Scientist: The target is an Mth938-like domain-containing protein, with this sequence: MKYNLEQAPTIHTVHSFGWDSVRIGASLQLRSFIVTPDALYADWSAQVGVPLTSEDLAPLQKLGADIILIGTGPEQCLPDMAPFRAFVDRGQSIEFMSSTAACRTYNILAIEQRKVAAGIILPLGMKP

The starting design is a 72-residue minibinder: SDVELARELLEAVKGSEAFAEFYVLLKYAILSGNLERRAKSFEDFSPAAQEIFRRVLASPELQEGFAEVFRQ

Folding the sequences together gives this model.
Amino acid sequence: MKYNLEQAPTIHTVHSFGWDSVRIGASLQLRSFIVTPDALYADWSAQVGVPLTSEDLAPLQKLGADIILIGTGPEQCLPDMAPFRAFVDRGQSIEFMSSTAACRTYNILAIEQRKVAAGIILPLGMKP
Amino acid sequence: SDVELARELLEAVKGSEAFAEFYVLLKYAILSGNLERRAKSFEDFSPAAQEIFRRVLASPELQEGFAEVFRQ
């Protein structure tokens, strides 16, 4: 059987965002999510103001990305919990920043074809 | 040493709003070895951050200093 492989699917990138939403291609995310160039995972459990748990980070670790970005909401928030397992055990980088910064950084790395995954916590800003 | 200089330069911009973004982009630009190709990604950072990128681009010794910092 012959596959038609003329065009790979468009990679997932952030097209736009507002204070409480992020558009990934044609898909609008209204809750926290995980994105890679190959896949979009809605309904990520992480929340602004709630410490990240190993359970929150496990989906990101399992994706096998070299670079993991965590957007922590409107402002950068370093967690009390150590995501040491993701960084130390697998040679992966995990970096924390505001969700807006994470969207921009993710796009640059994804367009450069890096093995990047981003967990983006919503909202990105203050309610107007 | 150039490792110490790299640390000092990072500390000089650590308080900026965009530090985490700059840090990640610089780290992976250096570790990939394609700094010149990535220069456009740094155009919107502060003047201080852009100066760090320019110095890194111009100095293989400083590139290695940053690479060592990022491996730790």

How does it sit?

Colleague: All structures and outcomes here are computed, not measured. The binder's second helix lays Ala20, Val24, Leu25 and Tyr28 across a largely nonpolar target surface that includes Ile67, Met97, Thr105, Ile108 and Leu109. Binder Glu21 and Lys27 form salt bridges with target Arg104 and Glu95, while Arg38, on the binder's third helix, pairs with target Glu112.

Scientist: In the first round, will Arg38→Tyr let the binder engage the target more strongly?

Colleague: Yes, far more strongly, the prediction says. Arginine pairs with target Glu112 but sits near the target's positive Arg114. Tyrosine rests against target Ile108 and Glu112 and hydrogen-bonds to Arg114, while binder Arg37 takes over the salt bridge. Relieving repulsion while keeping a charge pair probably helps. This becomes the template, the design that further substitutions build on.

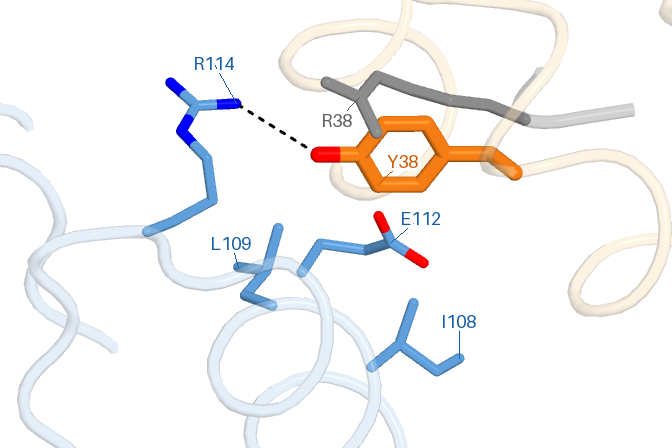
Arg38→Tyr, with the old side chain gray, the new one orange, and target Ile108, Leu109, Glu112 and Arg114 blue. Throughout, dashed lines are the polar contacts of just the one model drawn; the discussion ignores those that don't recur across predictions.

Scientist: Is Tyr28→Gln tolerated without loss of affinity?

Colleague: No, predicted affinity is lost, so the template stands. Glutamine keeps target Ile67 and Ser93 and reaches Leu109, but gives up hydrogen bonds to Glu95 and Arg114, which may explain the loss.

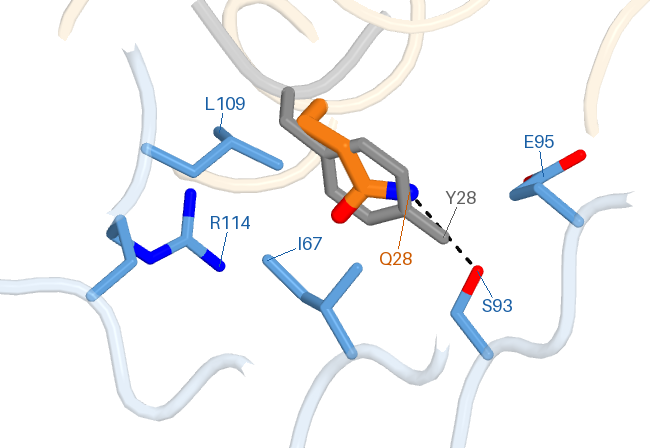
Tyr28→Gln beside target Ile67, Ser93, Glu95, Leu109 and Arg114.

Scientist: In your opinion, do Lys27→Met and Ser41→Met push affinity up or down?

Colleague: Far down, as modelled, with no reliable placement of the binder. Methionine cannot replace Lys27's salt bridge to target Glu95, and it adds bulk where the binder's third helix meets target Ile108. Either could be responsible.

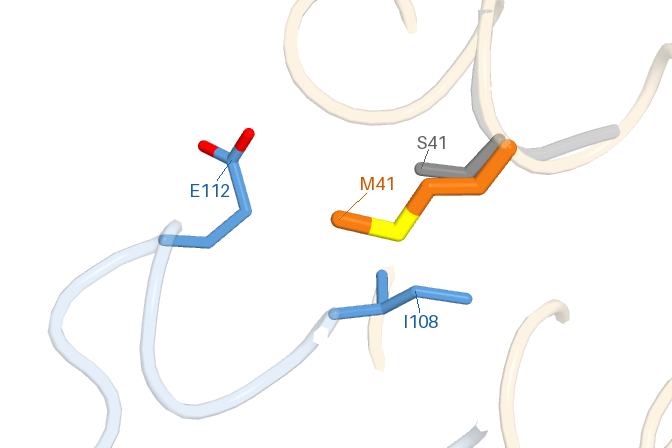
Ser41→Met overlaid on the template's pose, near target Ile108 and Glu112.

Scientist: Will Leu31→Arg, Tyr38→Ala and Val69→Ala strengthen engagement?

Colleague: No, it is predicted to weaken. The binder shifts, and its Arg31 gains a hydrogen bond to target Ser93, but Ala38 only grazes target Glu112 and binder Arg37 loses its salt bridge. Position 69 makes no lasting contact. Losing the ring is a plausible cause, though not isolated.

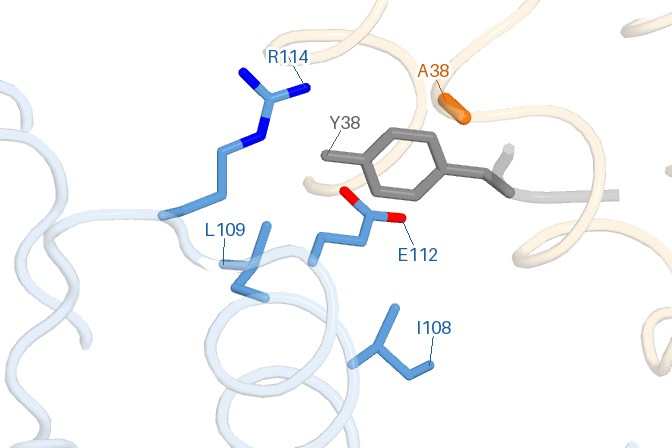
Tyr38→Ala beside target Ile108, Glu112 and Arg114.

Scientist: Are Glu21→Asp, Lys27→Asn and Arg37→Lys tolerated?

Colleague: No, much of the computed affinity is lost, and the binder's position becomes uncertain. The original residues form salt bridges with target Arg104, Glu95 and Glu112, respectively. Shorter or neutral replacements may fail to sustain those pairs.

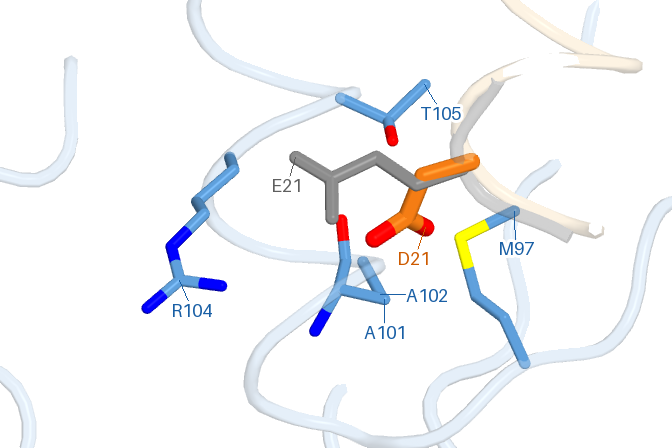
Glu21→Asp overlaid on the template's pose, near target Ala101 and Arg104.

Scientist: Which way do Ala20→Met and Tyr28→Gln push affinity?

Colleague: Up, in the prediction, and both enter the template. Methionine settles against target Met97, which alanine only brushes. Glutamine again trades target Glu95 for Leu109, but here it also makes side-chain and backbone hydrogen bonds with Arg114. Since glutamine alone fares worse, its value seems to depend on Met20.

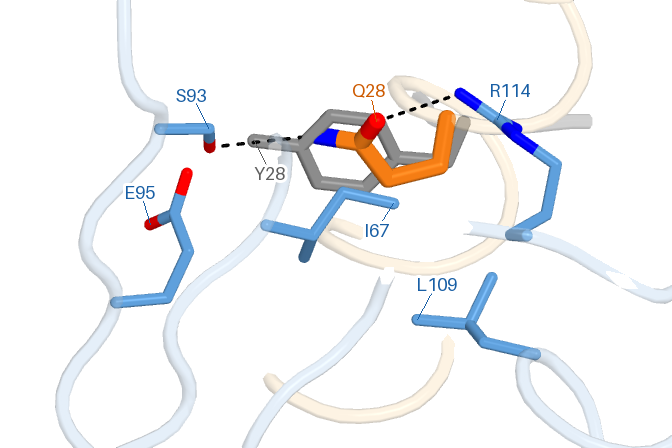
Tyr28→Gln among target Ile67, Ser93, Glu95, Leu109 and Arg114.

Scientist: Will Glu21→Ser, Gln28→Ser and Tyr38→Asn make the binder hold more strongly?

Colleague: No, far less strongly by prediction, and no dependable pose emerges. All three side chains shrink, probably falling short of target partners such as Arg104, Ile67 and Arg114.

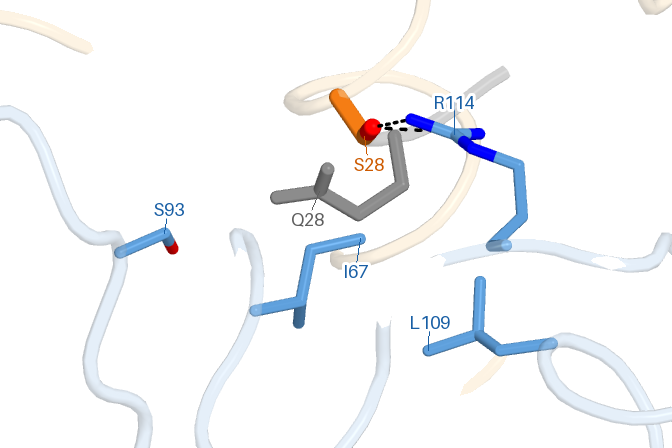
Gln28→Ser beside target Ile67, Ser93, Leu109 and Arg114.

Scientist: Can the binder take Glu21→Lys and Gln28→Glu without losing affinity?

Colleague: No, expected affinity drops sharply, leaving the pose unresolved. Lysine would bring a positive charge to target Arg104, and glutamate a charge against the target's nonpolar Ile67 and Leu109. Both could hurt.

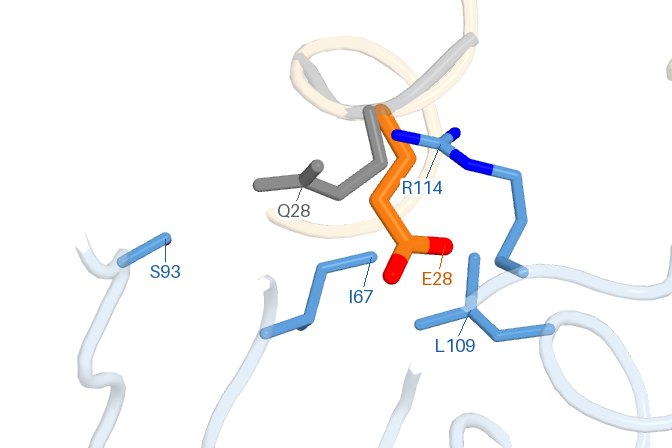
Gln28→Glu overlaid on the template's pose, near target Ile67, Leu109 and Arg114.

Scientist: Does Gln28→Tyr alone move affinity up or down?

Colleague: Far down, as computed. Tyrosine regains target Glu95 but loses Leu109, and binder Ser41 leaves target Ile108. So Met20 does not deliver the earlier gain by itself; it and Gln28 appear to work as a pair.

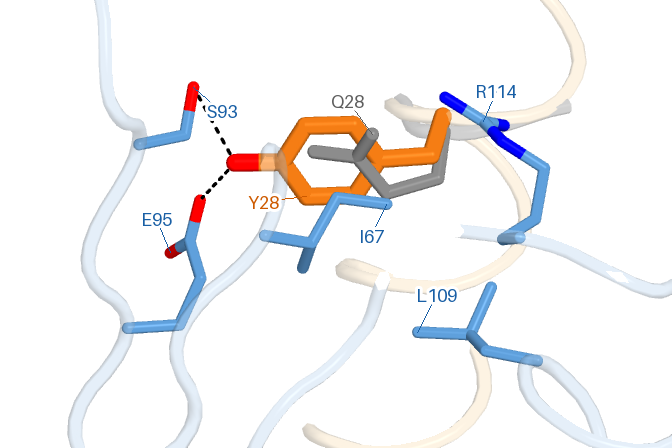
Gln28→Tyr beside target Ile67, Ser93, Glu95 and Leu109.

Scientist: Will Glu21→Gln with Gln28→Tyr give stronger engagement?

Colleague: No, the prediction is far weaker. Binder Gln21 still lies against target Ala101 and Arg104 but lacks the charge for a salt bridge. Tyrosine alone is already costly, so the bridge's share is unclear.

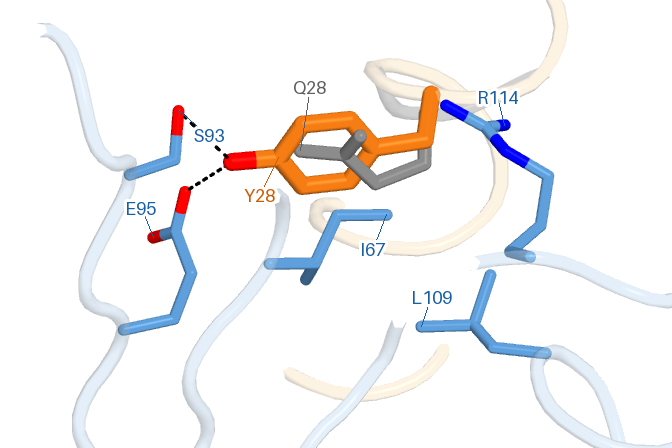
Gln28→Tyr near target Ile67, Ser93, Glu95 and Arg114.

Scientist: Are Gln28→Tyr, Tyr38→Ala and Lys40→Ser tolerated together?

Colleague: No, modelled affinity falls steeply. Binder positions 28 and 38 both lose their hydrogen bonds to target Arg114, and binder Arg37 loses its bridge to target Glu112, which probably loosens that region. Position 40 has no stable contact either way.

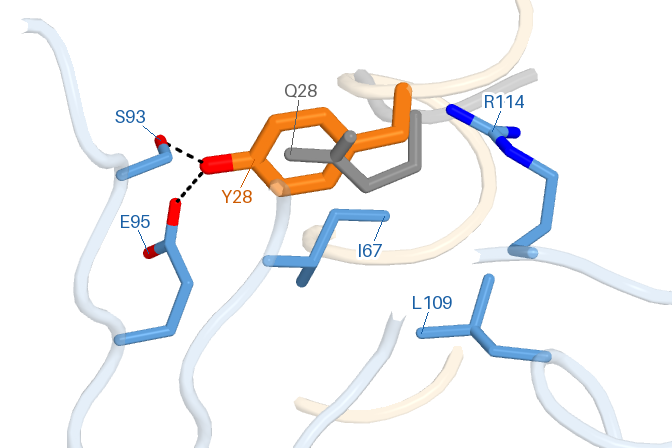
Gln28→Tyr with target Ile67, Glu95, Leu109 and Arg114.

Scientist: What is your view of Leu9→Tyr, up or down?

Colleague: Far down, the prediction says. Neither residue at this first-helix position holds onto the target, so contacts don't explain it. The larger ring might disturb the binder's own fold.

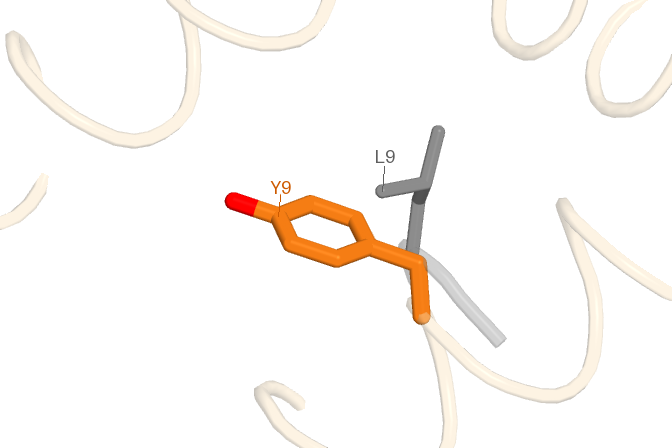
Leu9→Tyr, with no target residue close enough to draw.

Scientist: Will Phe53→Tyr let the binder engage more strongly?

Colleague: No, less strongly, as modelled. This fourth-helix position stays off the interface, yet binder Gln28 loses its hydrogen bond to target Ser93 and the backbone one with Arg114. Binder Arg37 also nears that target arginine. The added hydroxyl may act indirectly, through helix packing.

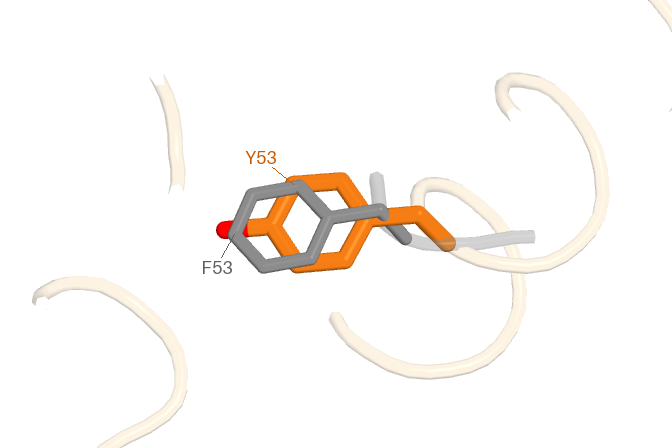
Phe53→Tyr, with no target residue near enough to show.

Scientist: Does affinity survive Gln28→Arg and Ser41→Arg?

Colleague: No, a large loss is predicted, without a trustworthy pose. The original residues touch target Ile67, Leu109 and Ile108. Long, charged replacements may suit that nonpolar surface poorly, especially with target Arg114 nearby.

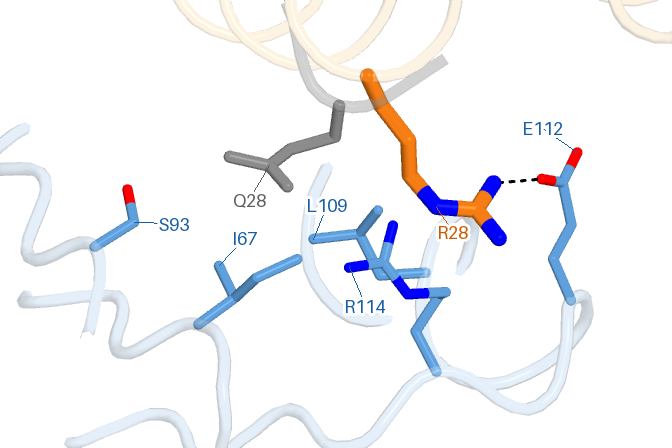
Gln28→Arg beside target Ile67, Leu109, Glu112 and Arg114.

Scientist: Do Glu4→Arg, Ala12→Glu and Lys14→Arg push affinity up or down?

Colleague: Up, as computed, and all three join the template. They lie in the first helix and following loop, with no persistent target contact before or after. Contacts don't explain the gain, and no single substitution can be credited.

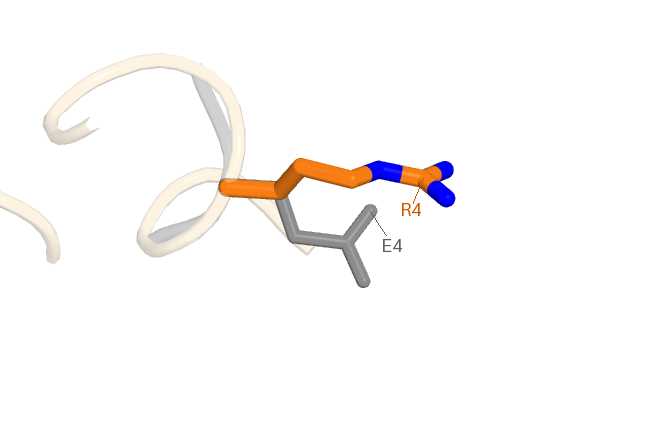
Glu4→Arg, with no target residue within drawing range.

Scientist: Will Glu21→Asp, Tyr23→Phe and Leu25→Asp strengthen the binder's hold?

Colleague: No, it is expected to be far weaker, and the binder finds no convincing position. Asp25 puts a charge where leucine meets target Ile108, and the binder's shorter Asp21 may struggle to reach target Arg104. Binder Tyr23 only skims target Glu95 beforehand.

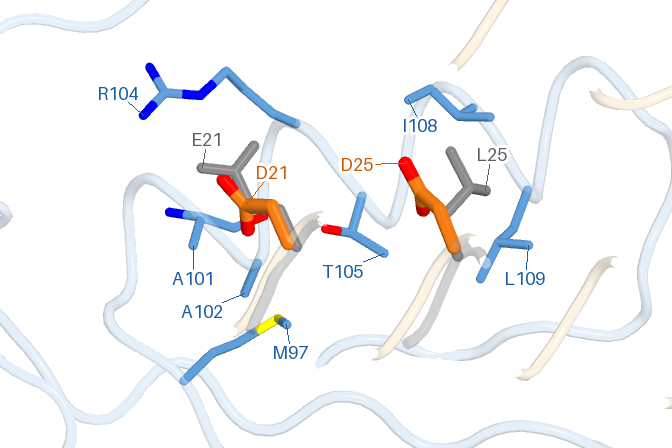
Glu21→Asp and Leu25→Asp overlaid on the template's pose, near target Arg104, Thr105, Ile108 and Leu109.

Scientist: Are Leu31→Lys and Ser41→Trp tolerated without loss of affinity?

Colleague: Yes, and predicted affinity even improves, so both are kept. Where serine touches only target Ile108, tryptophan spreads over Ile108, Ile111 and Glu112 and hydrogen-bonds to Glu112. Lysine adds just a glancing contact with target Ser93. The broad ring is the likelier contributor, though the two are not separated.

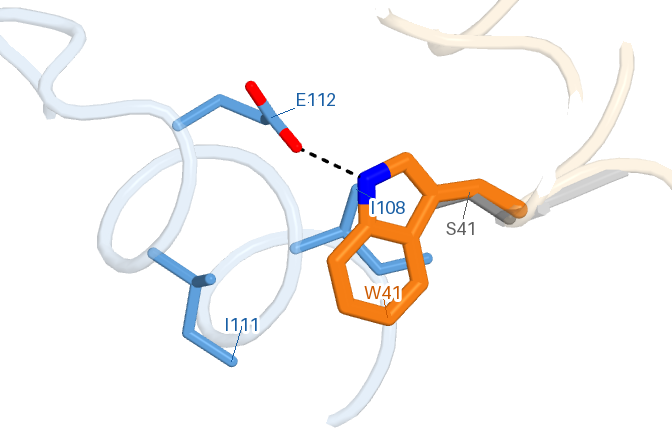
Ser41→Trp beside target Ile108, Ile111 and Glu112.

Scientist: Which design is best overall?

Colleague: That last template, predicted to bind far better than the start, with a confidently modelled interface. It carries Glu4→Arg, Ala12→Glu, Lys14→Arg, Ala20→Met, Tyr28→Gln, Leu31→Lys, Arg38→Tyr and Ser41→Trp.

Its sequence is: SDVRLARELLEEVRGSEAFMEFYVLLKQAIKSGNLERYAKWFEDFSPAAQEIFRRVLASPELQEGFAEVFRQ

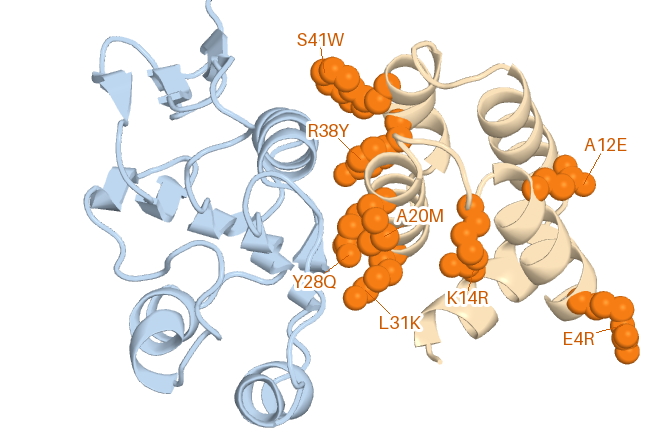
The final complex, with the target pale blue, the binder pale orange and side chains that differ from the start as orange spheres.

Scientist: So what does this target want from a binder?

Colleague: The predictions favor nonpolar side chains at binder positions 20, 24 and 25, covering target Met97, Thr105 and Ile108. Alongside Met20, they favor a neutral glutamine at 28, bonding to target Ser93 and Arg114. On the third helix they favor rings that can hydrogen-bond: tyrosine at 38 for target Arg114 and, less certainly, tryptophan at 41 for target Glu112. Binder Glu21, Lys27 and Arg37 supply charges complementary to target Arg104, Glu95 and Glu112.

Designs tend to fare worse in prediction when they shorten these side chains, set like charges together or put charge against the nonpolar surface. Positions away from the interface need care too, since tyrosine at either 9 or 53 lowers predicted affinity.